The starting design was a 120-residue nanobody modelled against a heme-binding protein.

Target sequence: MKLNLKTALKMIEAAEAKAEEIEVPMVITVLDGGGNLIAQHRMDDAIFASVDISLNKAYTSVSTKMPSHVIGEASQVDQPLFGINTTNNGRLVIFGGGFPVNDNKGNVIGAIGVSGGEVEDDMSCAEAGLEVLE

Starting nanobody: QVQLVESGGGLVQAGGSLRLSCAASGSVGKIYIWGWYRQAPGKQREVVATSINEEMSMYADSVKGRFTISRDNDKNTVDLQMNNLKPEDTADYYCRAIIEVTLRGYDKYWGQGTQVTVSS

The two are predicted to dock like this:
Amino acid sequence: MKLNLKTALKMIEAAEAKAEEIEVPMVITVLDGGGNLIAQHRMDDAIFASVDISLNKAYTSVSTKMPSHVIGEASQVDQPLFGINTTNNGRLVIFGGGFPVNDNKGNVIGAIGVSGGEVEDDMSCAEAGLEVLE
Amino acid sequence: QVQLVESGGGLVQAGGSLRLSCAASGSVGKIYIWGWYRQAPGKQREVVATSINEEMSMYADSVKGRFTISRDNDKNTVDLQMNNLKPEDTADYYCRAIIEVTLRGYDKYWGQGTQVTVSS
């Protein structure tokens, strides 16, 4: 299964609905399995730094094939991947808000990244986007 | 309930090779990160190799070029090929995995260990 624009926009719409519910404006990015941008929405008043951050959260998840907070766990001081956030021109994000998108067989076919608030809020919006695929 | 079981340890002469294997069993979700660690007598446990995914691995400086980590996602296994072994590689070797539990949650699991002794 390939992640297409129609599906990506439905995921973004669901993430936006969650962001409105919690009253935190977000930037939501969806990438395909090659890490290429499919779509990005910046909600009105969302912090503009989150344009880059949401994209990099999605990039991290599709490239490492895991949520960005899982990479964050392994990259703490005295952990094997300490310093991974300095690779790839600083694009690897080591905190939550990025999730891979999997097909029915468990293959990573893309990723969603959400940025705009606290990490927990970002993750909740990303999760709402992922629920569209269930 | 996830269990990790190592195998392949033993006694080997310096310059020789061993292949360690670790298998995950039970209700195993997606395995994100595999690692091999070792602990020599009287020393702290240290990381030897980490498999981030099928294409990305990292190694301690002391084993680079001699050890190779590889994983098999279909069998839920990770191996450590250890070549050109030295007496200072003598240690208990442990596998570790970070495994998905829920969409947001993960847990860390350790094996029981397998002993490697390298005689001069």

Numbering runs sequentially along each chain, without an antibody scheme. All structures and outcomes here were computed, and none was measured in an assay.

The nanobody's CDR1 lay against the target stretch from K65 to V70, while CDR2 and framework V47 covered the target's P80–L81 loop. CDR3 reached the helices bearing target E73 and E127, forming a salt bridge with each.

## Round 1: CDR1 and CDR2

The changes were Y32->L and I52->V. Y32 had rested on target M66, P67 and V70, and I52 on target L81. Compared with the parent sequence, the computed outcome was strongly negative for binding. No reliable pose emerged, perhaps because both smaller side chains left hydrophobic surface uncovered.

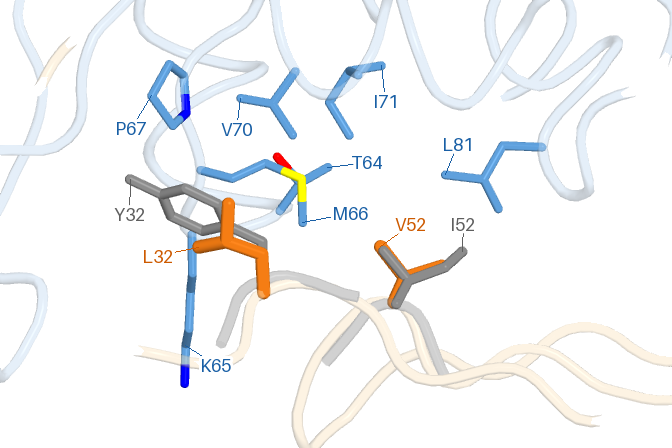
Y32->L and I52->V near target M66, P67, V70 and L81, with old side chains gray, new ones orange and target residues blue. Throughout, dashed lines are the polar contacts of just the one model drawn; the text counts only contacts that most of the models share.

## Round 2: CDR1 and CDR3

Y32->L came with R104->Y. Besides its salt bridge to target E127, R104 had hydrogen-bonded to target H69 and S124 and leaned on M123. Predicted binding was severely impaired, and the model could not place the nanobody confidently. Tyrosine cannot supply that positive charge, although Y32->L may have been enough to explain the loss.

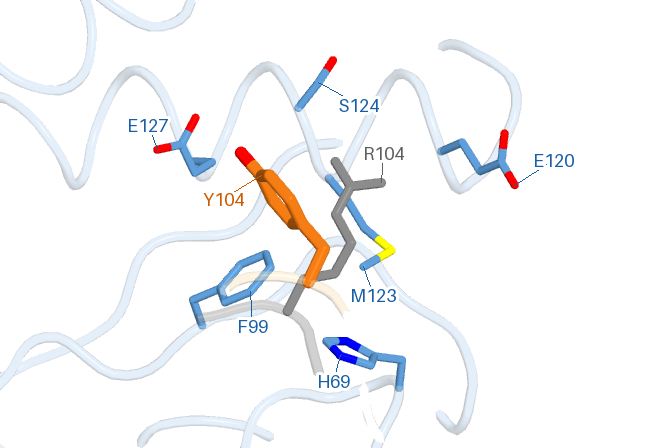
R104->Y near target H69, M123, S124 and E127.

## Round 3: positions 32 and 96

Y32->G removed the ring from target M66, P67 and V70, and R96->K altered a residue that only grazed target Q79 and P80. Predicted recognition was poorer than the parent's, with an uncertain pose. The missing ring seemed the likelier cause.

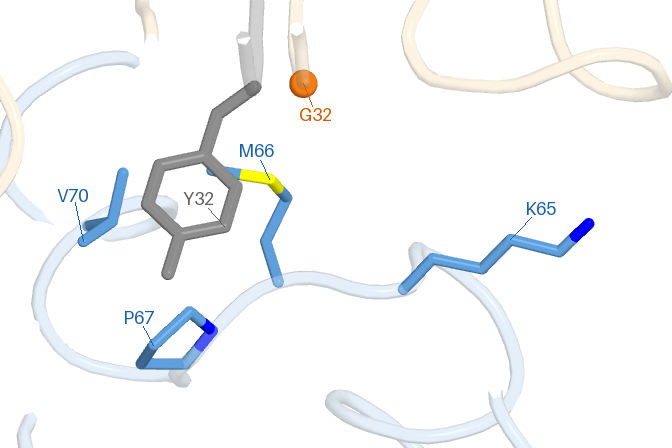
Y32->G beside target M66, P67 and V70.

## Round 4: CDR3

Y106->D and K108->Q replaced both partners of target E73. Y106 had hydrogen-bonded to it while lying along target H69 and V70, and K108 had formed the salt bridge. The computed effect on binding was sharply negative, leaving no dependable pose. Removing a positive charge and adding a negative one probably turned attraction into repulsion.

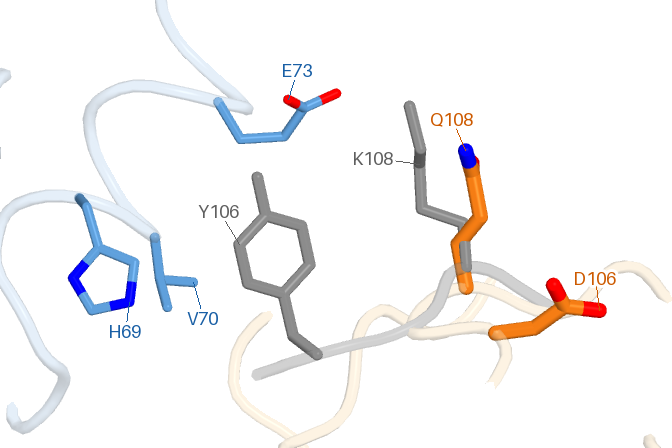
Y106->D and K108->Q, laid onto the earlier pose, near target H69, V70 and E73.

## Round 5: positions 32 and 54

The nanobody was changed by Y32->F, over the same target patch, and E54->F, where there had been no steady contact. Predicted binding weakened and the pose became uncertain. The ring had survived, so either the tyrosine hydroxyl mattered or a bulky residue at 54 was unwelcome.

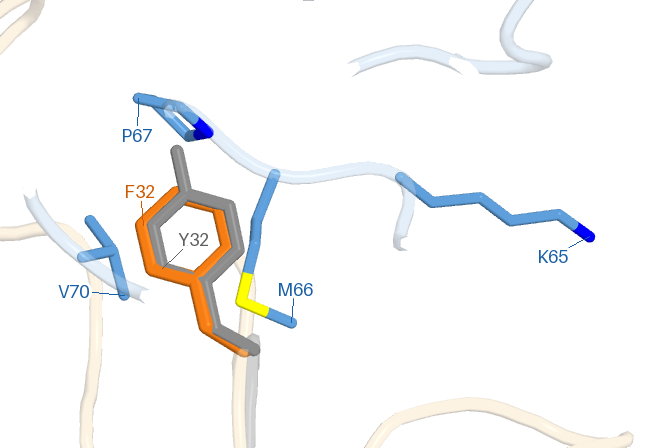
Y32->F beside target M66, P67 and V70.

## Round 6: CDR2 and CDR3

E55->D and T102->N replaced two residues with no steady target contact. Predicted recognition improved, and this variant became the parent sequence. Neither new residue engaged the target, so the contacts did not explain the gain.

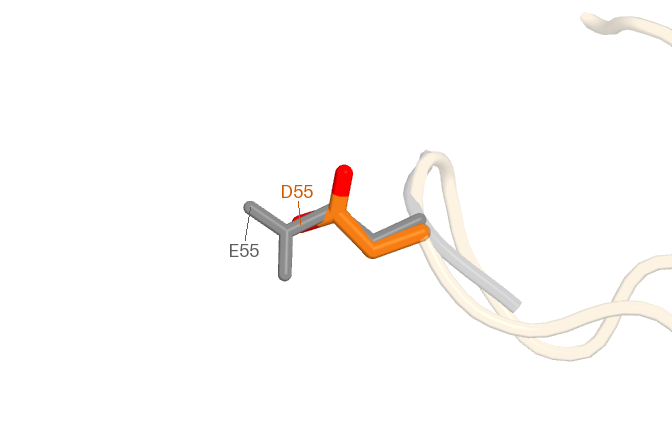
E55->D, with no target residue close enough to draw.

## Round 7: positions 32 and 53

Y32->T, over target M66, P67 and V70, was paired with N53->S. In the parent, N53 had hydrogen-bonded to the backbone of target S63 and T64. The computed result was heavily negative for binding, with no trustworthy pose. Threonine offers less packing surface, and serine may have been too short to reach that backbone.

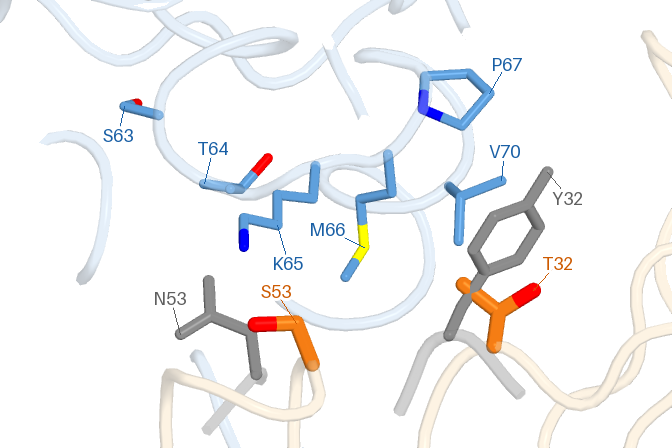
Y32->T and N53->S along target S63 to P67 and V70.

## Round 8: positions 54 and 98

Next came E54->P and I98->W. E54 had only brushed target K65, and I98 target V70 and A74. Predicted binding was greatly enhanced, and both changes were carried forward.

W98 settled against target V70, E73 and A74, while P54 made no steady contact. The nanobody's R104 added packing on target E127, and N53 lost its bond to target T64. The broad indole plausibly filled space that isoleucine had left open, though proline may also have helped by stiffening CDR2.

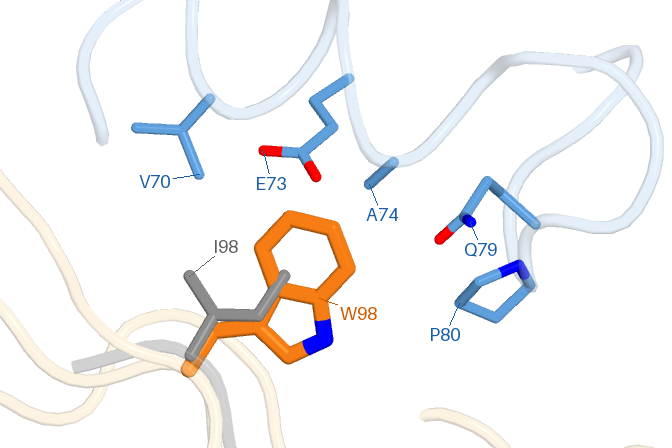
I98->W beside target V70, E73 and A74.

## Round 9: positions 52 and 98

I52->F enlarged a residue resting on target T64 and L81, and W98->A removed the indole from target V70, E73 and A74. Predicted recognition was far poorer, and no convincing pose remained. A gap at 98, crowding at 52, or both could have been responsible.

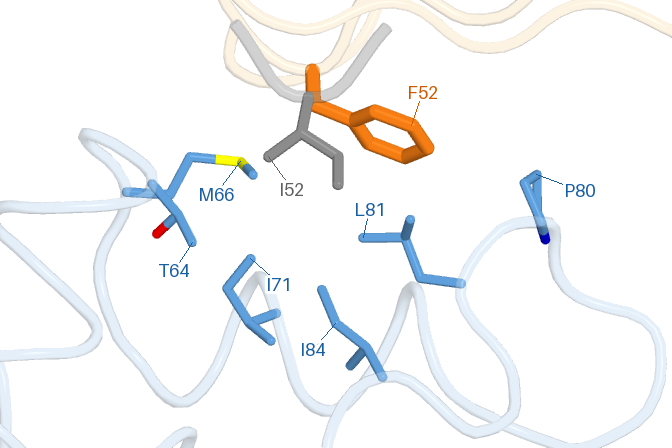
I52->F near target T64, L81 and I84.

## Round 10: positions 32 and 55

Y32->K put a charge over target M66, P67 and V70, and D55->Y altered a position without steady contacts. The computed outcome was strongly negative for binding, with no reliable placement. Like the other replacements at 32, lysine presumably fitted this patch less well than tyrosine, but none was tested alone.

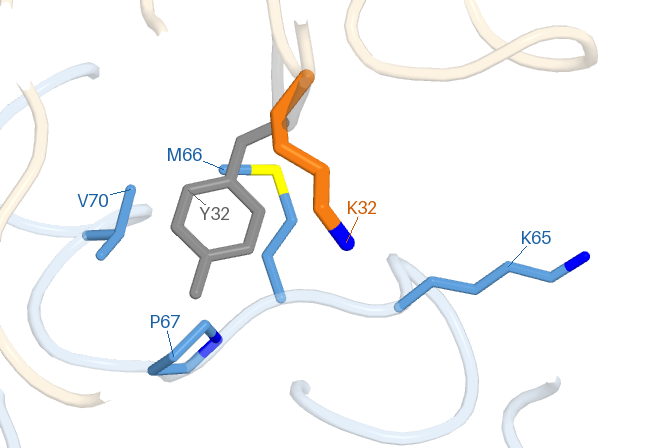
Y32->K beside target M66, P67 and V70.

## Round 11: CDR1

The nanobody received I33->L and W34->M. I33 had touched target M66, while W34 had no steady partner. Predicted binding strengthened, making this the new parent sequence.

L33 reached both target M66 and L81, and M34 stayed out of contact. In CDR2, N53 regained its bond to target T64, M56 came to rest on that same residue, and M58 reached target I84. Leucine's shape may have bridged the two hydrophobic patches better, or the smaller residue at 34 may have let CDR2 settle.

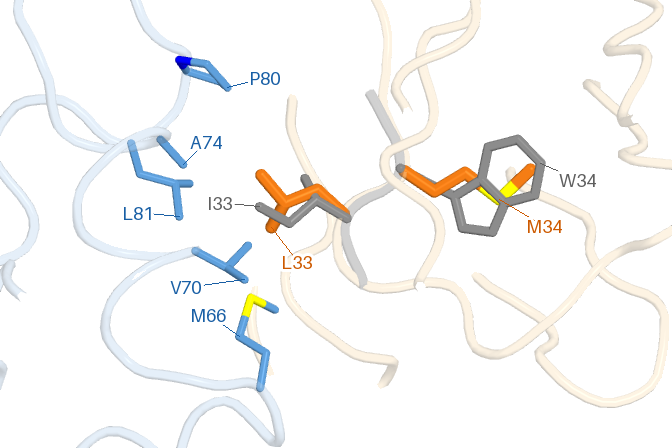
I33->L and W34->M near target M66, P80 and L81.

## Round 12: positions 98 and 106

W98->I and Y106->E replaced two rings lying on target V70 and E73, one of which, Y106, also hydrogen-bonded to E73. Predicted recognition fell far below the parent's, and the pose was unresolved. Lost aromatic packing and an acid facing target E73 were both plausible causes.

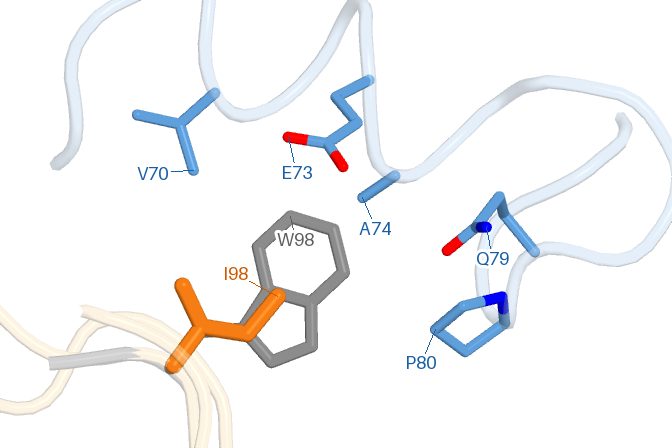
W98->I, laid onto the earlier pose, beside target V70, E73 and A74.

## Round 13: positions 56 and 103

The changes were M56->T and L103->M. M56 had lain on target T64, and L103 on target F99, E127 and L130. The computed effect on binding was negative.

T56 had no steady contact, and M103 kept target E127 and L130 but missed F99. The nanobody's K30 gained a hydrogen bond to target N102, but N53 lost both backbone bonds and M58 left target I84. Packing seemed to have loosened at both sites.

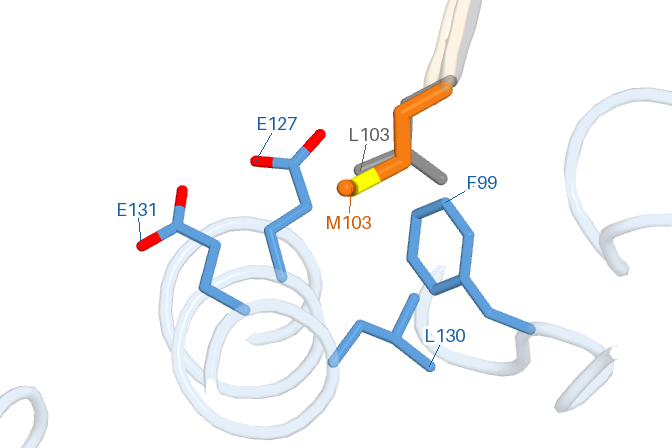
L103->M near target F99, E127 and L130.

## Round 14: positions 106 and 108

Y106->Q and K108->R revisited the two polar partners of target E73, of which Y106 also covered target V70. Predicted binding was impaired. The hydrogen bond and salt bridge both survived, and the backbone of L103 gained a bond to target H69. Glutamine did not reproduce the ring's packing, however, suggesting that polar contacts alone were insufficient.

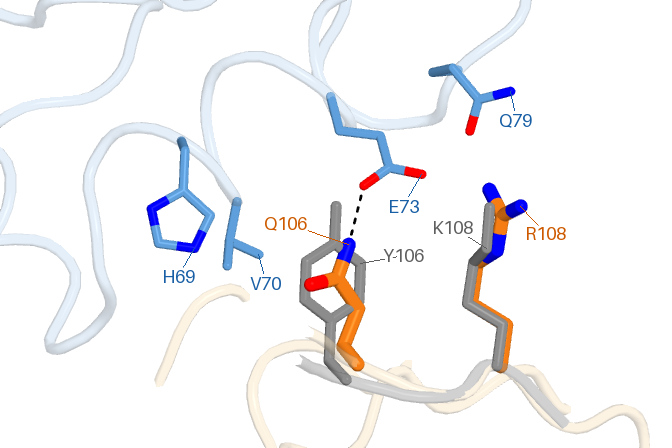
Y106->Q and K108->R near target H69, V70 and E73.

## Round 15: positions 33 and 103

L33->Y enlarged the residue between target M66 and L81, and L103->G removed the side chain from target F99, E127 and L130. Predicted recognition was much poorer, with no credible pose. Tyrosine may have crowded one site while glycine emptied the other.

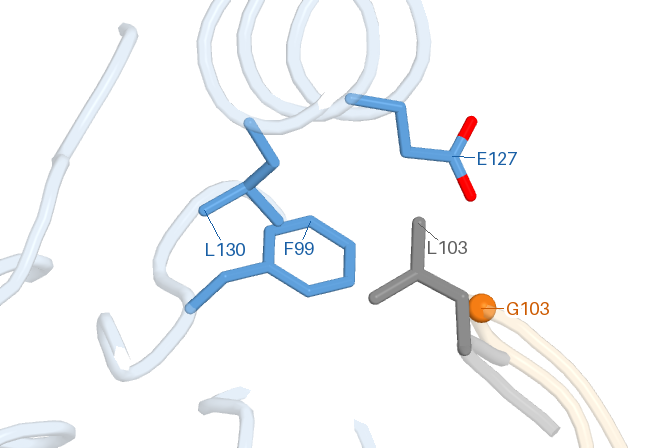
L103->G near target F99, E127 and L130.

## Round 16: positions 50 and 106

T50->V altered a contact with target P80 and L81, and Y106->K replaced the ring on target V70 and E73. The computed outcome was sharply negative for binding, and the placement was unreliable. Lysine's charge should have suited target E73, so the missing ring was again a suspect, though the lost hydroxyl at 50 could also have mattered.

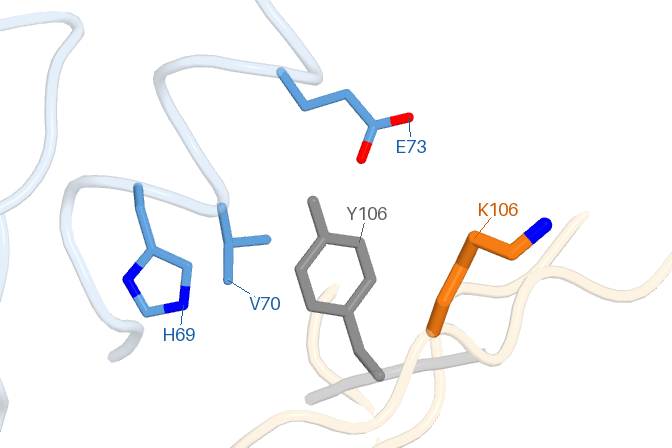
Y106->K, laid onto the earlier pose, near target H69, V70 and E73.

## Round 17: CDR2

I52->M and M56->A changed two residues touching target T64, with I52 also on target L81. Predicted binding declined.

M52 kept those contacts and added target I84, and W98 reached target Q79. But A56 made no steady contact, T50 left target L81, and N53 lost both backbone bonds. Those bonds had also vanished with M56->T, hinting that methionine at 56 helped seat the loop.

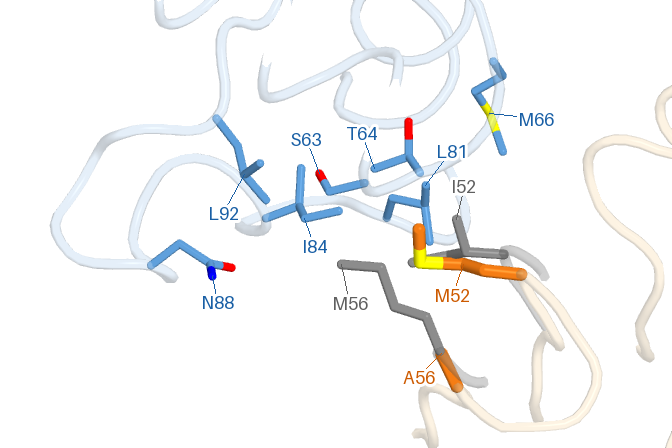
I52->M and M56->A near target S63, T64, L81 and I84.

## The resulting design

The best design came from round 11 and carried I33->L, W34->M, E54->P, E55->D, I98->W and T102->N. Its predicted binding was far better than the starting design's, and its interface was confidently modelled.

Final nanobody: QVQLVESGGGLVQAGGSLRLSCAASGSVGKIYLMGWYRQAPGKQREVVATSINPDMSMYADSVKGRFTISRDNDKNTVDLQMNNLKPEDTADYYCRAWIEVNLRGYDKYWGQGTQVTVSS

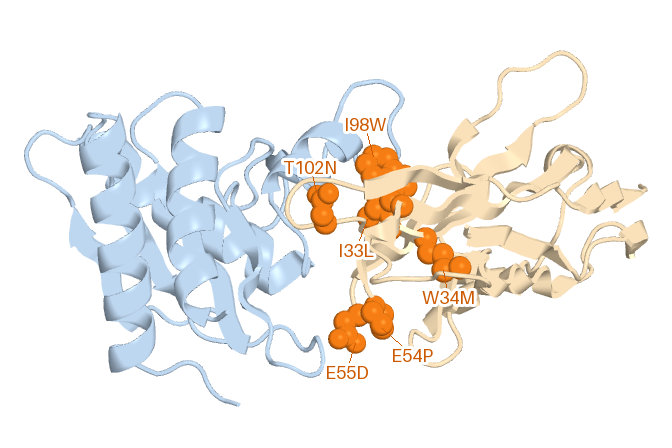
The final complex, with the target pale blue, the nanobody pale orange and side chains that differ from the start as orange spheres.

## What the target wants

The predictions favored aromatic cover around target V70, with tyrosine at nanobody position 32, tryptophan at 98 and tyrosine at 106. They favored moderate-sized side chains over the target's M66, P80, L81 and I84, supplied by L33, V47, T50, I52 and M58, and leucine at 103 against target F99 and L130.

The preferred polar contacts were positive charges facing the target's acids, R104 at E120 and E127 and K108 at E73, along with N53 bonding to the target backbone at S63 and T64, apparently supported by M56.

The predictions argued against replacing the three aromatics, placing acids opposite target E73, shortening 56 or 103, and putting bulky rings at 33 or 52. Because every change was tested in a pair, each preference remains an inference.